User: My target is an MmpS family membrane protein from Streptomyces, possibly just one domain of it, and my binder is a nanobody.

Target sequence: MTIHDPHRPGEGMVTFRVTGQGVDDLTYAVQAPGDSGSEEQVTRPELPWFVVTEARGVGAMPMLTLTLDGPDAYAECEILTDGAPAVRGTVHGPAATAVFMARAAAS

Starting nanobody: QLQLQESGPGLVKPSETLSLTCTVSGGSISNRLYIWGWIRQPPGKGLEWIGDINYSGYPFYNPSLENRVTISVDTSKNQFSLKLSSVTAADTAVYYCARGESTKSSGRALDVRGQGTLVTVSS

The predicted pose of the binder on its target:
């Protein structure tokens, strides 16, 4: 397994985590200054769901958007940067849209 | 019950300034517990955070837009606003106003509360 190299400036590890039920759609990205980044969309993800990705560039901003649908829908969301919680929150249905963002590059 | 309503022109010419206002009702923009923000969704793309502002007028901006964006508050009208200068076709999007909690530090969570307004950048 290749270990992520934390000594390179402007690069880091971002974890997006979602638990709960009734998530209709989620989109995640790590946006950099002057660039919207690449967006990844997951329709009706199986929960619990997570992904680990790289933060690119100094000032990169991890962003998670999700929509809920259903009478018992709710979600707990976290963004972790280099293993540490950067933002956490909950969203309750039956229909809701929320946006979570964090600053991945603390320098 | 909190309500956020976007208003502004739906058509803006390239190189000009996009200007939107969000009117807050059912709550006070001066409440120290909250931040007030703008989010947009270009056609066929995900939501993009533009920036937010707290009760005292201190803004935070998306680094990718910060040289073109100004967010301000008007407490007497219970409104906050967005100006985005030098627009191009890439700025065509549905623009939403949102509220979040005024908490510390490295992260922000915004609840999209407005119904959204389409702004088209076109000659």
């Amino acid at each position: 397994m290749t270990i992520h190299d934390p000594h390179r400036p402007g690069e880091g590890m971002v974890t997006f985590r979602v638990t709960g039920q009734g998530v209709d759609d989620l989109t995640y990205a790590v946006q950099a200054p002057g660039d919207s980044g690449s967006e990844e969309q997951v329709t009706r993800p199986e929960l619990p769901w997570f992904v680990v990705t790289e933060a690119r560039g100094v000032g990169a901003m991890p962003m998670l958007t999700l929509t809920l649908d259903g009478p018992d829908a709710y979600a707990e969301c976290e963004i972790l940067t280099d293993g540490a919680p950067a933002v956490r929150g909950t969203v309750h249905g039956p229909a809701a849209t929320a946006v979570f963002m964090a600053r991945a590059a603390a320098s | 019950q909190l309500q956020l309503q976007e208003s502004g022109p739906g058509l803006v010419k390239p190189s000009e300034t996009l200007s939107l206002t969000c009117t807050v009702s059912g709550g006070s923009i001066s409440n120290r517990l909250y931040i007030w923000g703008w989010i947009r969704q270009p056609p066929g793309k995900g939501l993009e955070w533009i920036g937010d502002i707290n009760y005292s007028g201190y803004p935070f901006y998306n680094p990718s837009l910060e040289n073109r964006v100004t967010i301000s508050v008007d407490t007497s009208k219970n409104q906050f606003s967005l100006k985005l200068s030098s627009v191009t076709a890439a700025d065509t999007a549905v623009y939403y106003c949102a509220r979040g909690e005024s908490t510390k530090s490295s992260g922000r969570a915004l609840d999209v509360r407005g119904q959204g307004t389409l702004v088209t950048v076109s000659s």

How does this design sit on the target?

Model: Its CDR3 loop runs along a target strand, with binder Arg108 and Leu110 forming backbone hydrogen bonds to target Met101 and Val99. Binder Ala109 and Val112 rest on target Phe100 and Thr97, while binder Ser106 hydrogen-bonds to the backbone of target Ala86. Framework residues Ile39, Leu47 and Trp49 cover target Thr65, Val99 and Met101. Numbering is sequential along each chain, not by an antibody scheme. All structures and binding outcomes here are predicted rather than measured.

Each mutant is built on and compared with the reference, the best design so far.

User: Is the V112Y mutant a weaker or stronger partner for the target?

Model: Neither, by prediction. Binder Val112 lies against target Thr97, whereas tyrosine finds no lasting contact. Binder Arg113 gains a hydrogen bond to that threonine, perhaps compensating. The starting design remains the reference.

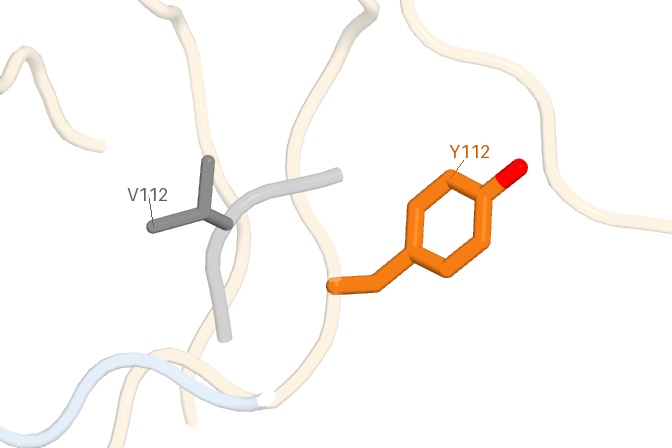
V112Y, with the old binder overlaid on the new pose, the old side chain gray and the new orange; target residues, blue in other close-ups, are too distant to appear. In every panel, a dashed line is a polar contact in that particular model; the text goes by what most predictions agree on, which may be fewer bonds.

User: My colleague thinks S106G with R108Q binds more poorly than the reference. Is that true?

Model: No, it is predicted to bind more strongly and becomes the reference. Binder Gly106 gives up serine's hydrogen bond. Binder Gln108 keeps the backbone bond to target Met101 but now leans on target Arg103, which also gains a salt bridge with binder Asp52 and contact with binder Phe60. Removing the binder's positive charge may let that arginine settle in, though neither replacement is tested alone.

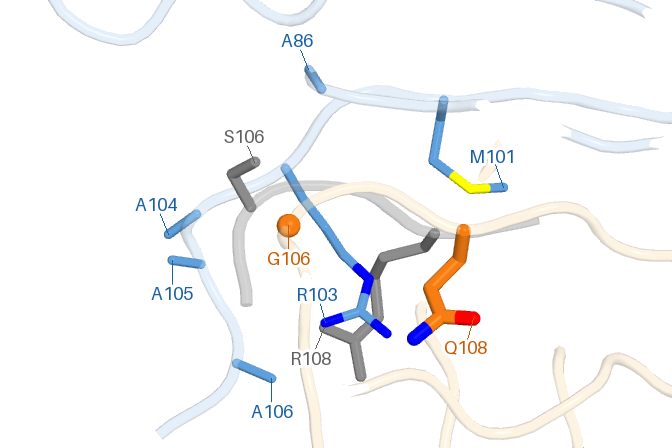
R108Q and S106G beside target Ala86, Met101 and Arg103.

User: Can you tell me whether D52I, Y58S and L110T together improve or worsen binding?

Model: They greatly worsen predicted binding, leaving no reliable pose. Binder Tyr58 has no stable contact to lose, but isoleucine cannot make the salt bridge to target Arg103, and threonine offers target Met101 less hydrophobic surface than leucine. Either loss could matter.

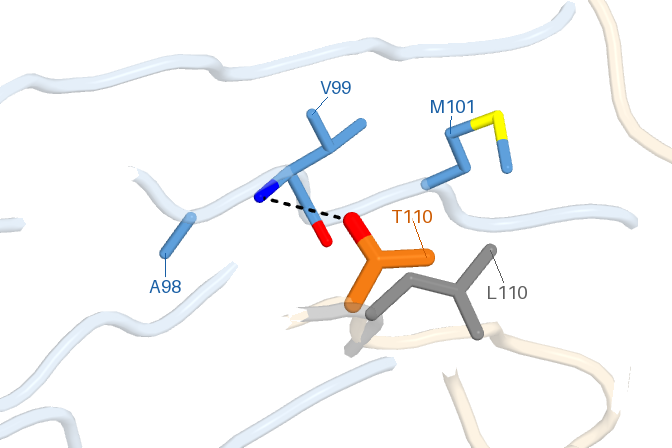
L110T beside target Ala98, Val99 and Met101.

User: Does D52Y with F60I strengthen or weaken the complex?

Model: It weakens the modelled complex severely, and the binder cannot be placed with confidence. Binder Asp52 and Phe60 both hold target Arg103 in the reference, so removing the charge and the ring together plausibly disrupts that site.

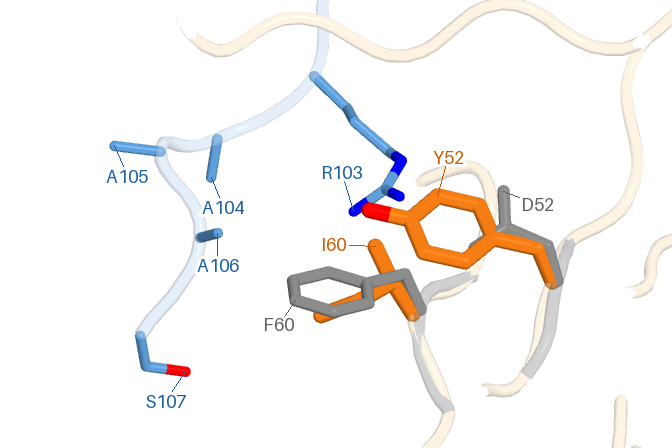
F60I and D52Y overlaid on the reference pose, near target Arg103 and Ala106.

User: How would D52G, G106K and G107T change the interaction?

Model: They are expected to weaken it greatly, with no dependable pose. The salt bridge to target Arg103 is removed, and two binder glycines that skim that arginine acquire side chains, one positive. Repulsion or crowding may compound the loss.

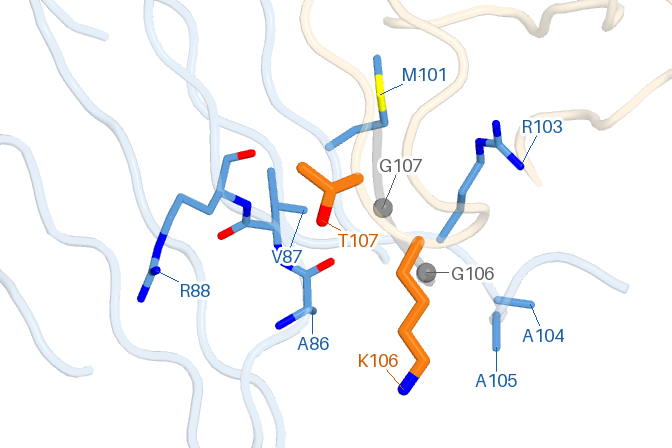
G106K and G107T overlaid on the reference pose, near target Ala86, Val87 and Arg103.

User: Is the mutant with I35G, F60Y and D111N a weaker or stronger partner?

Model: Weaker, the prediction suggests. Binder position 35 loses its faint contact with target Arg103, and binder Tyr60 keeps that arginine but loses target Ala106. Binder Asn111, like the aspartate, only grazes the target. These small changes identify no clear cause.

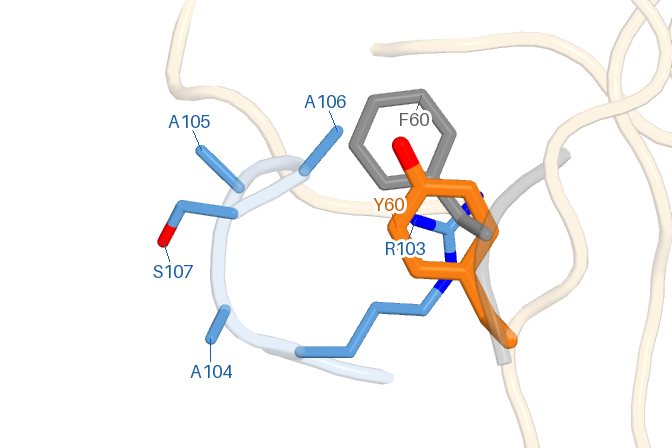
F60Y beside target Arg103 through Ser107.

User: Is my colleague right to expect poorer binding from G106R, A109G and L110Y?

Model: Yes, predicted binding is far poorer, with no trustworthy pose. Glycine removes the methyl group resting on target Phe100, tyrosine adds bulk where leucine meets target Met101, and arginine brings positive charge near target Arg103. Any of these might unsettle the strand pairing.

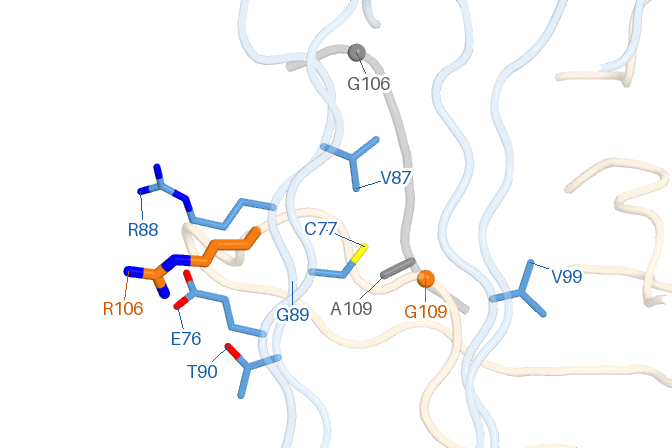
G106R and A109G overlaid on the reference pose, near target Val87, Arg88 and Val99.

User: Can you tell me whether Q108D improves or worsens binding?

Model: Neither; it looks neutral in the prediction. Binder Asp108 retains the backbone bond to target Met101 and trades packing against target Arg103 for a salt bridge. The cost of stripping water from the charges may cancel the gain. The reference keeps glutamine.

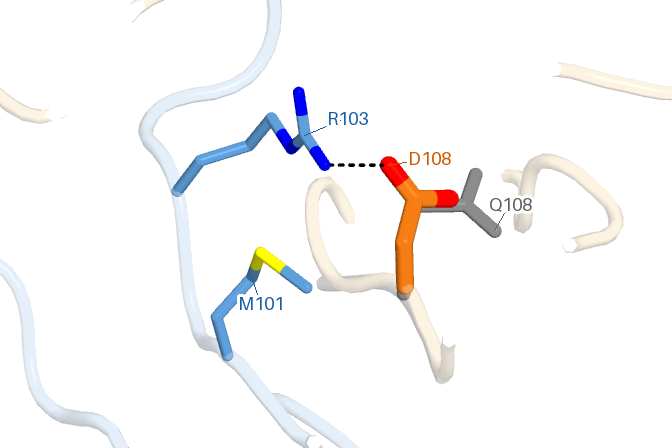
Q108D beside target Met101 and Arg103.

User: Do F60R, G106K and L110Q strengthen or weaken the complex?

Model: They weaken the computed complex sharply, and its arrangement becomes uncertain. Two positive side chains arrive at positions facing target Arg103, while polar glutamine replaces the leucine against target Met101. Both repulsion and lost hydrophobic contact are plausible.

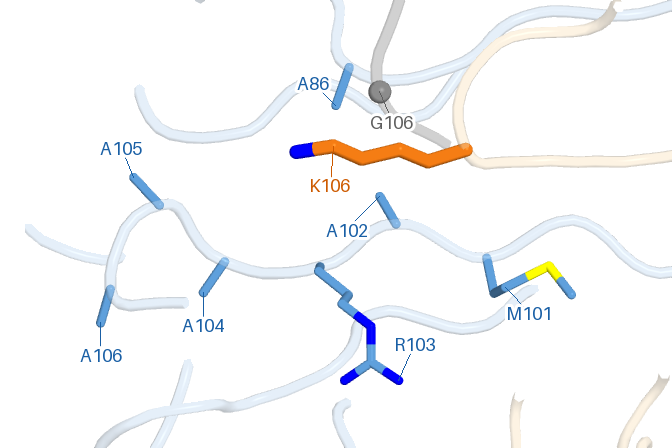
G106K near target Ala86, Met101 and Arg103.

User: How would G106Y change the interaction?

Model: It likely wouldn't change predicted binding. Binder Gly106 only brushes target Arg103 through Ala105, while tyrosine settles against target Ala86 and Ala105. A ring fits in this design without evident benefit, so glycine stays.

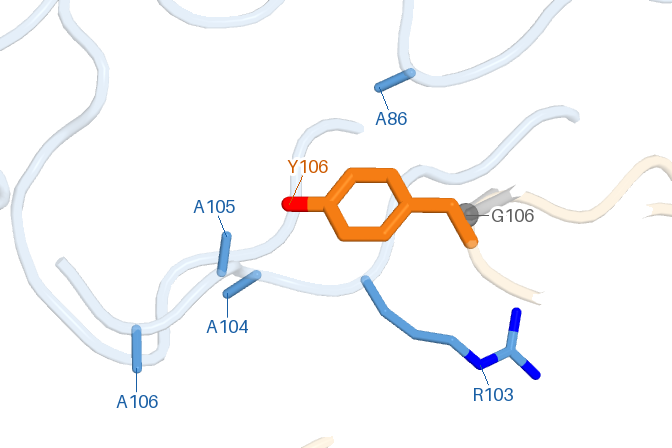
G106Y beside target Ala86 and Arg103 through Ala106.

User: Is the I35D mutant a weaker or stronger partner?

Model: Apparently neither, as modelled. Isoleucine's light touch on target Arg103 becomes a salt bridge. That arginine already pairs with binder Asp52 in the reference, so another acid may add little. The replacement is not kept.

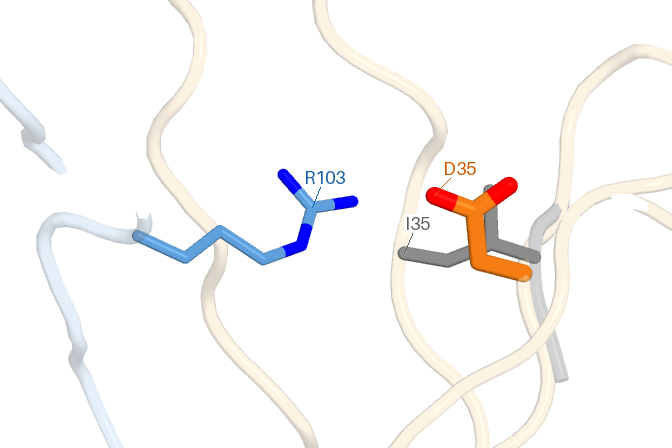
I35D beside target Arg103.

User: My colleague suspects that F60Q, T103M and G107Q together bind more poorly. What is your opinion?

Model: Predicted binding is comparable, and the reference stands. Binder Gln60 still lies against target Arg103 and adds a hydrogen bond to it, while binder position 103 remains unengaged. Binder Gln107 replaces glycine's glancing contacts with packing against target Val87 and Arg88 and a hydrogen bond to the latter's backbone. The contacts do not explain why these additions bring no gain.

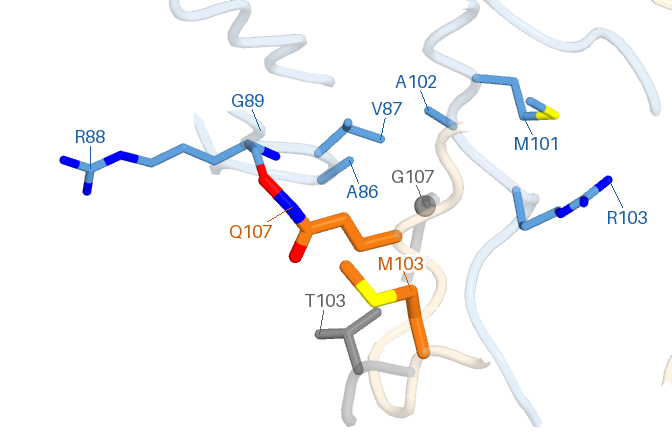
G107Q and T103M near target Val87, Arg88 and Met101.

User: Can you tell me whether K104T, S105F and V112I improve or worsen binding?

Model: They improve predicted binding, and this mutant becomes the reference. Binder positions 104 and 105, previously almost unengaged, now grip another target strand: the threonine pairs its backbone with target Arg88, and the phenylalanine covers target Pro85, Ala86 and Arg88. Binder Thr103 also meets target Val87, and binder Gly107 pairs with target Ala86. Binder Ile112 holds target Thr97 just as valine does. Threonine's preference for strands and phenylalanine's broad face may both help, but their effects cannot be separated.

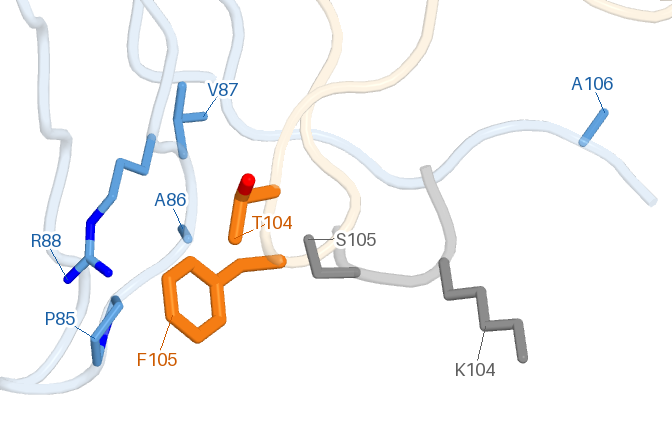
S105F and K104T beside target Pro85 through Arg88.

User: Does F105V with G107Q strengthen or weaken the complex?

Model: It weakens the predicted complex greatly. Binder Val105 touches target Ala105 instead of the patch around target Pro85. Binder Gln107 meets target Val87 and Arg88 but loses its backbone bond, and binder Thr103 and Thr104 lose hold of those same residues. Glutamine, tolerated in the earlier combination, may now compete with its neighbors.

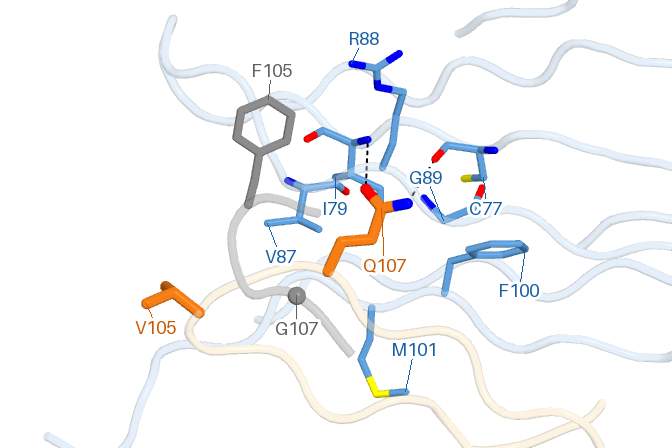
G107Q and F105V near target Val87, Arg88 and Phe100.

User: How would D111R change the interaction?

Model: It is predicted to strengthen it greatly, making this the reference. Binder Asp111 merely grazes target Thr97, whereas arginine hydrogen-bonds to the backbone of target Thr90. The gain belongs to this single replacement and comes despite binder Leu110 slipping off target Met101. Arginine's length and hydrogen-bond donors probably supply an anchor that aspartate cannot.

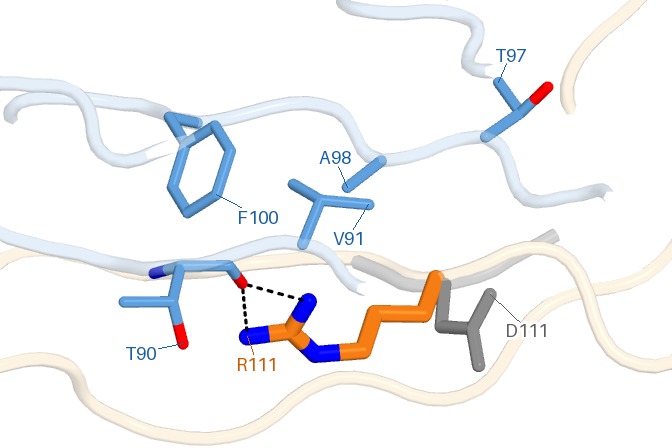
D111R beside target Thr90, Val91 and Thr97.

User: Is the mutant with F105S, A109G and R111E a weaker or stronger partner?

Model: Much weaker, by prediction, and the pose shifts. Binder Ser105 trades the ring's packing for a hydrogen bond to target Ala86, binder Gly109 scarcely reaches target Phe100, and binder Glu111 rests on target Val91 without the bond to target Thr90. Framework contacts rearrange too, perhaps because several loop anchors loosen at once.

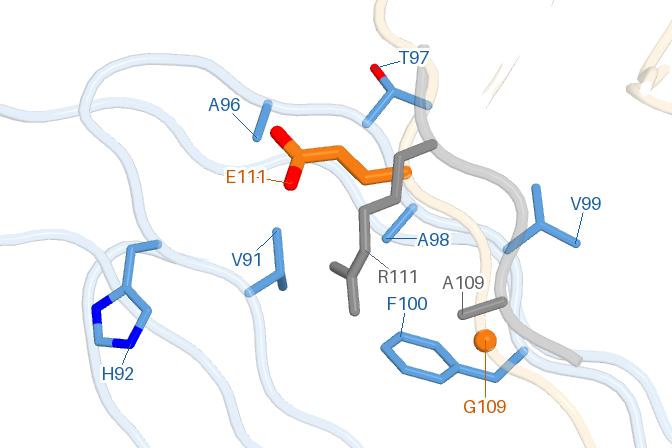
R111E and A109G near target Val91, Thr97 and Phe100.

User: Is it true, as my colleague thinks, that T103E with Q108Y binds more poorly than the reference?

Model: Yes, the prediction agrees with your colleague. Binder Glu103 still meets target Val87. Binder Tyr108 keeps the backbone bond to target Met101 but stops packing against it, a contact binder Leu110 picks up. This modest exchange does not clearly explain the decline.

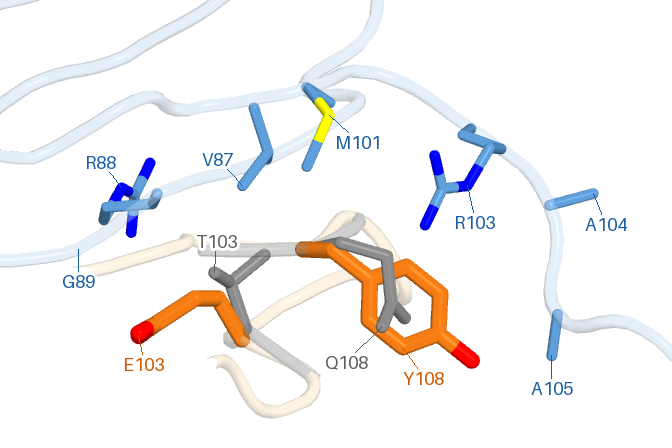
Q108Y and T103E near target Val87, Met101 and Ala105.

User: Can you tell me whether F105M with R111S improves or worsens binding?

Model: It greatly worsens computed binding, and the binder shifts position. Binder Met105 still covers phenylalanine's patch, but the short binder Ser111 loses the bond to target Thr90, and binder Leu47, Trp49 and Tyr58 each shed contact. Given the D111R result, losing arginine is the likelier cause, though methionine may contribute.

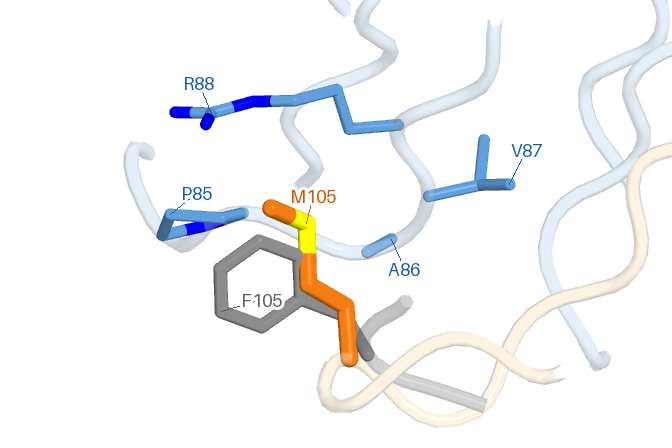
F105M beside target Pro85 through Arg88.

User: Does G106Y with L110I strengthen or weaken the complex?

Model: It weakens the modelled complex severely. Binder Tyr106 gains a backbone bond to target Arg103, and binder Ile110 adds packing against target Val99 and Met101. However, binder Thr103, Thr104 and Phe105 lose contacts with target Val87, Arg88 and Pro85. G106Y alone is neutral before those contacts exist, so it may conflict with the newer loop arrangement, but L110I could also be responsible.

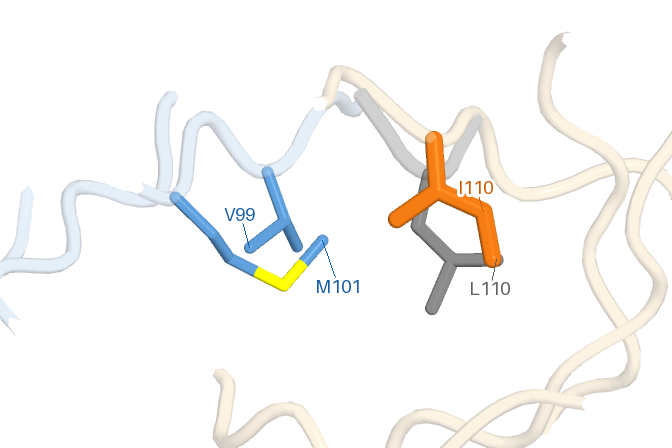
L110I beside target Val99 and Met101.

User: Which design is best overall?

Model: The one carrying K104T, S105F, S106G, R108Q, D111R and V112I. It is predicted to bind far better than the start, with a confidently modelled interface.

Final nanobody: QLQLQESGPGLVKPSETLSLTCTVSGGSISNRLYIWGWIRQPPGKGLEWIGDINYSGYPFYNPSLENRVTISVDTSKNQFSLKLSSVTAADTAVYYCARGESTTFGGQALRIRGQGTLVTVSS

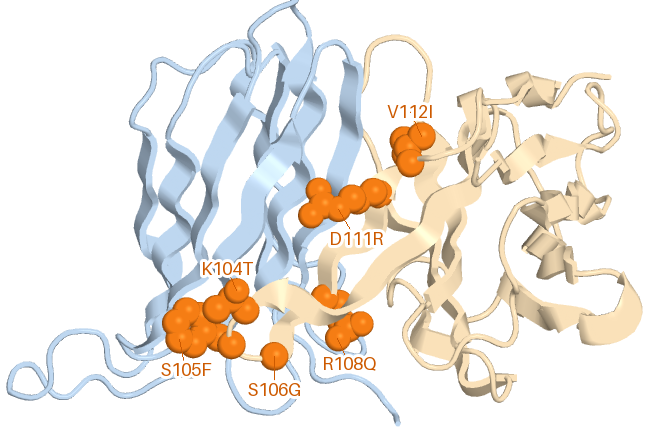
The whole final complex, with the target pale blue, the binder pale orange and side chains that differ from the start as orange spheres.

User: What does this target want from a binder?

Model: The predictions favor a CDR3 that pairs its backbone with two target strands. Binder positions 108, 110 and 112 pair with target Met101, Val99 and Thr97, and binder positions 104 and 107 with target Arg88 and Ala86. The clearest side-chain preference is arginine at binder position 111, reaching the backbone of target Thr90.

Evidence from combined replacements supports a binder with threonine at 104, a broad hydrophobic ring at 105, glycines at 106 and 107, alanine at 109 and leucine at 110. Glutamine suits position 108, with aspartate comparable where tested. Outside the loop, the favored design offers target Arg103 an acid at binder position 52 and a packing partner at 60, while hydrophobic framework residues Ile39, Leu47 and Trp49 cover the target's strands.

The predictions argue against removing binder Asp52 or Arg111, placing positive charge near target Arg103, or replacing binder Phe105, Ala109 or Leu110, although these warnings come mostly from mutants with several replacements. Extra salt bridges to target Arg103 bring no predicted gain, and new local contacts are best avoided when they cost the loop its hold on target Pro85 through Arg88.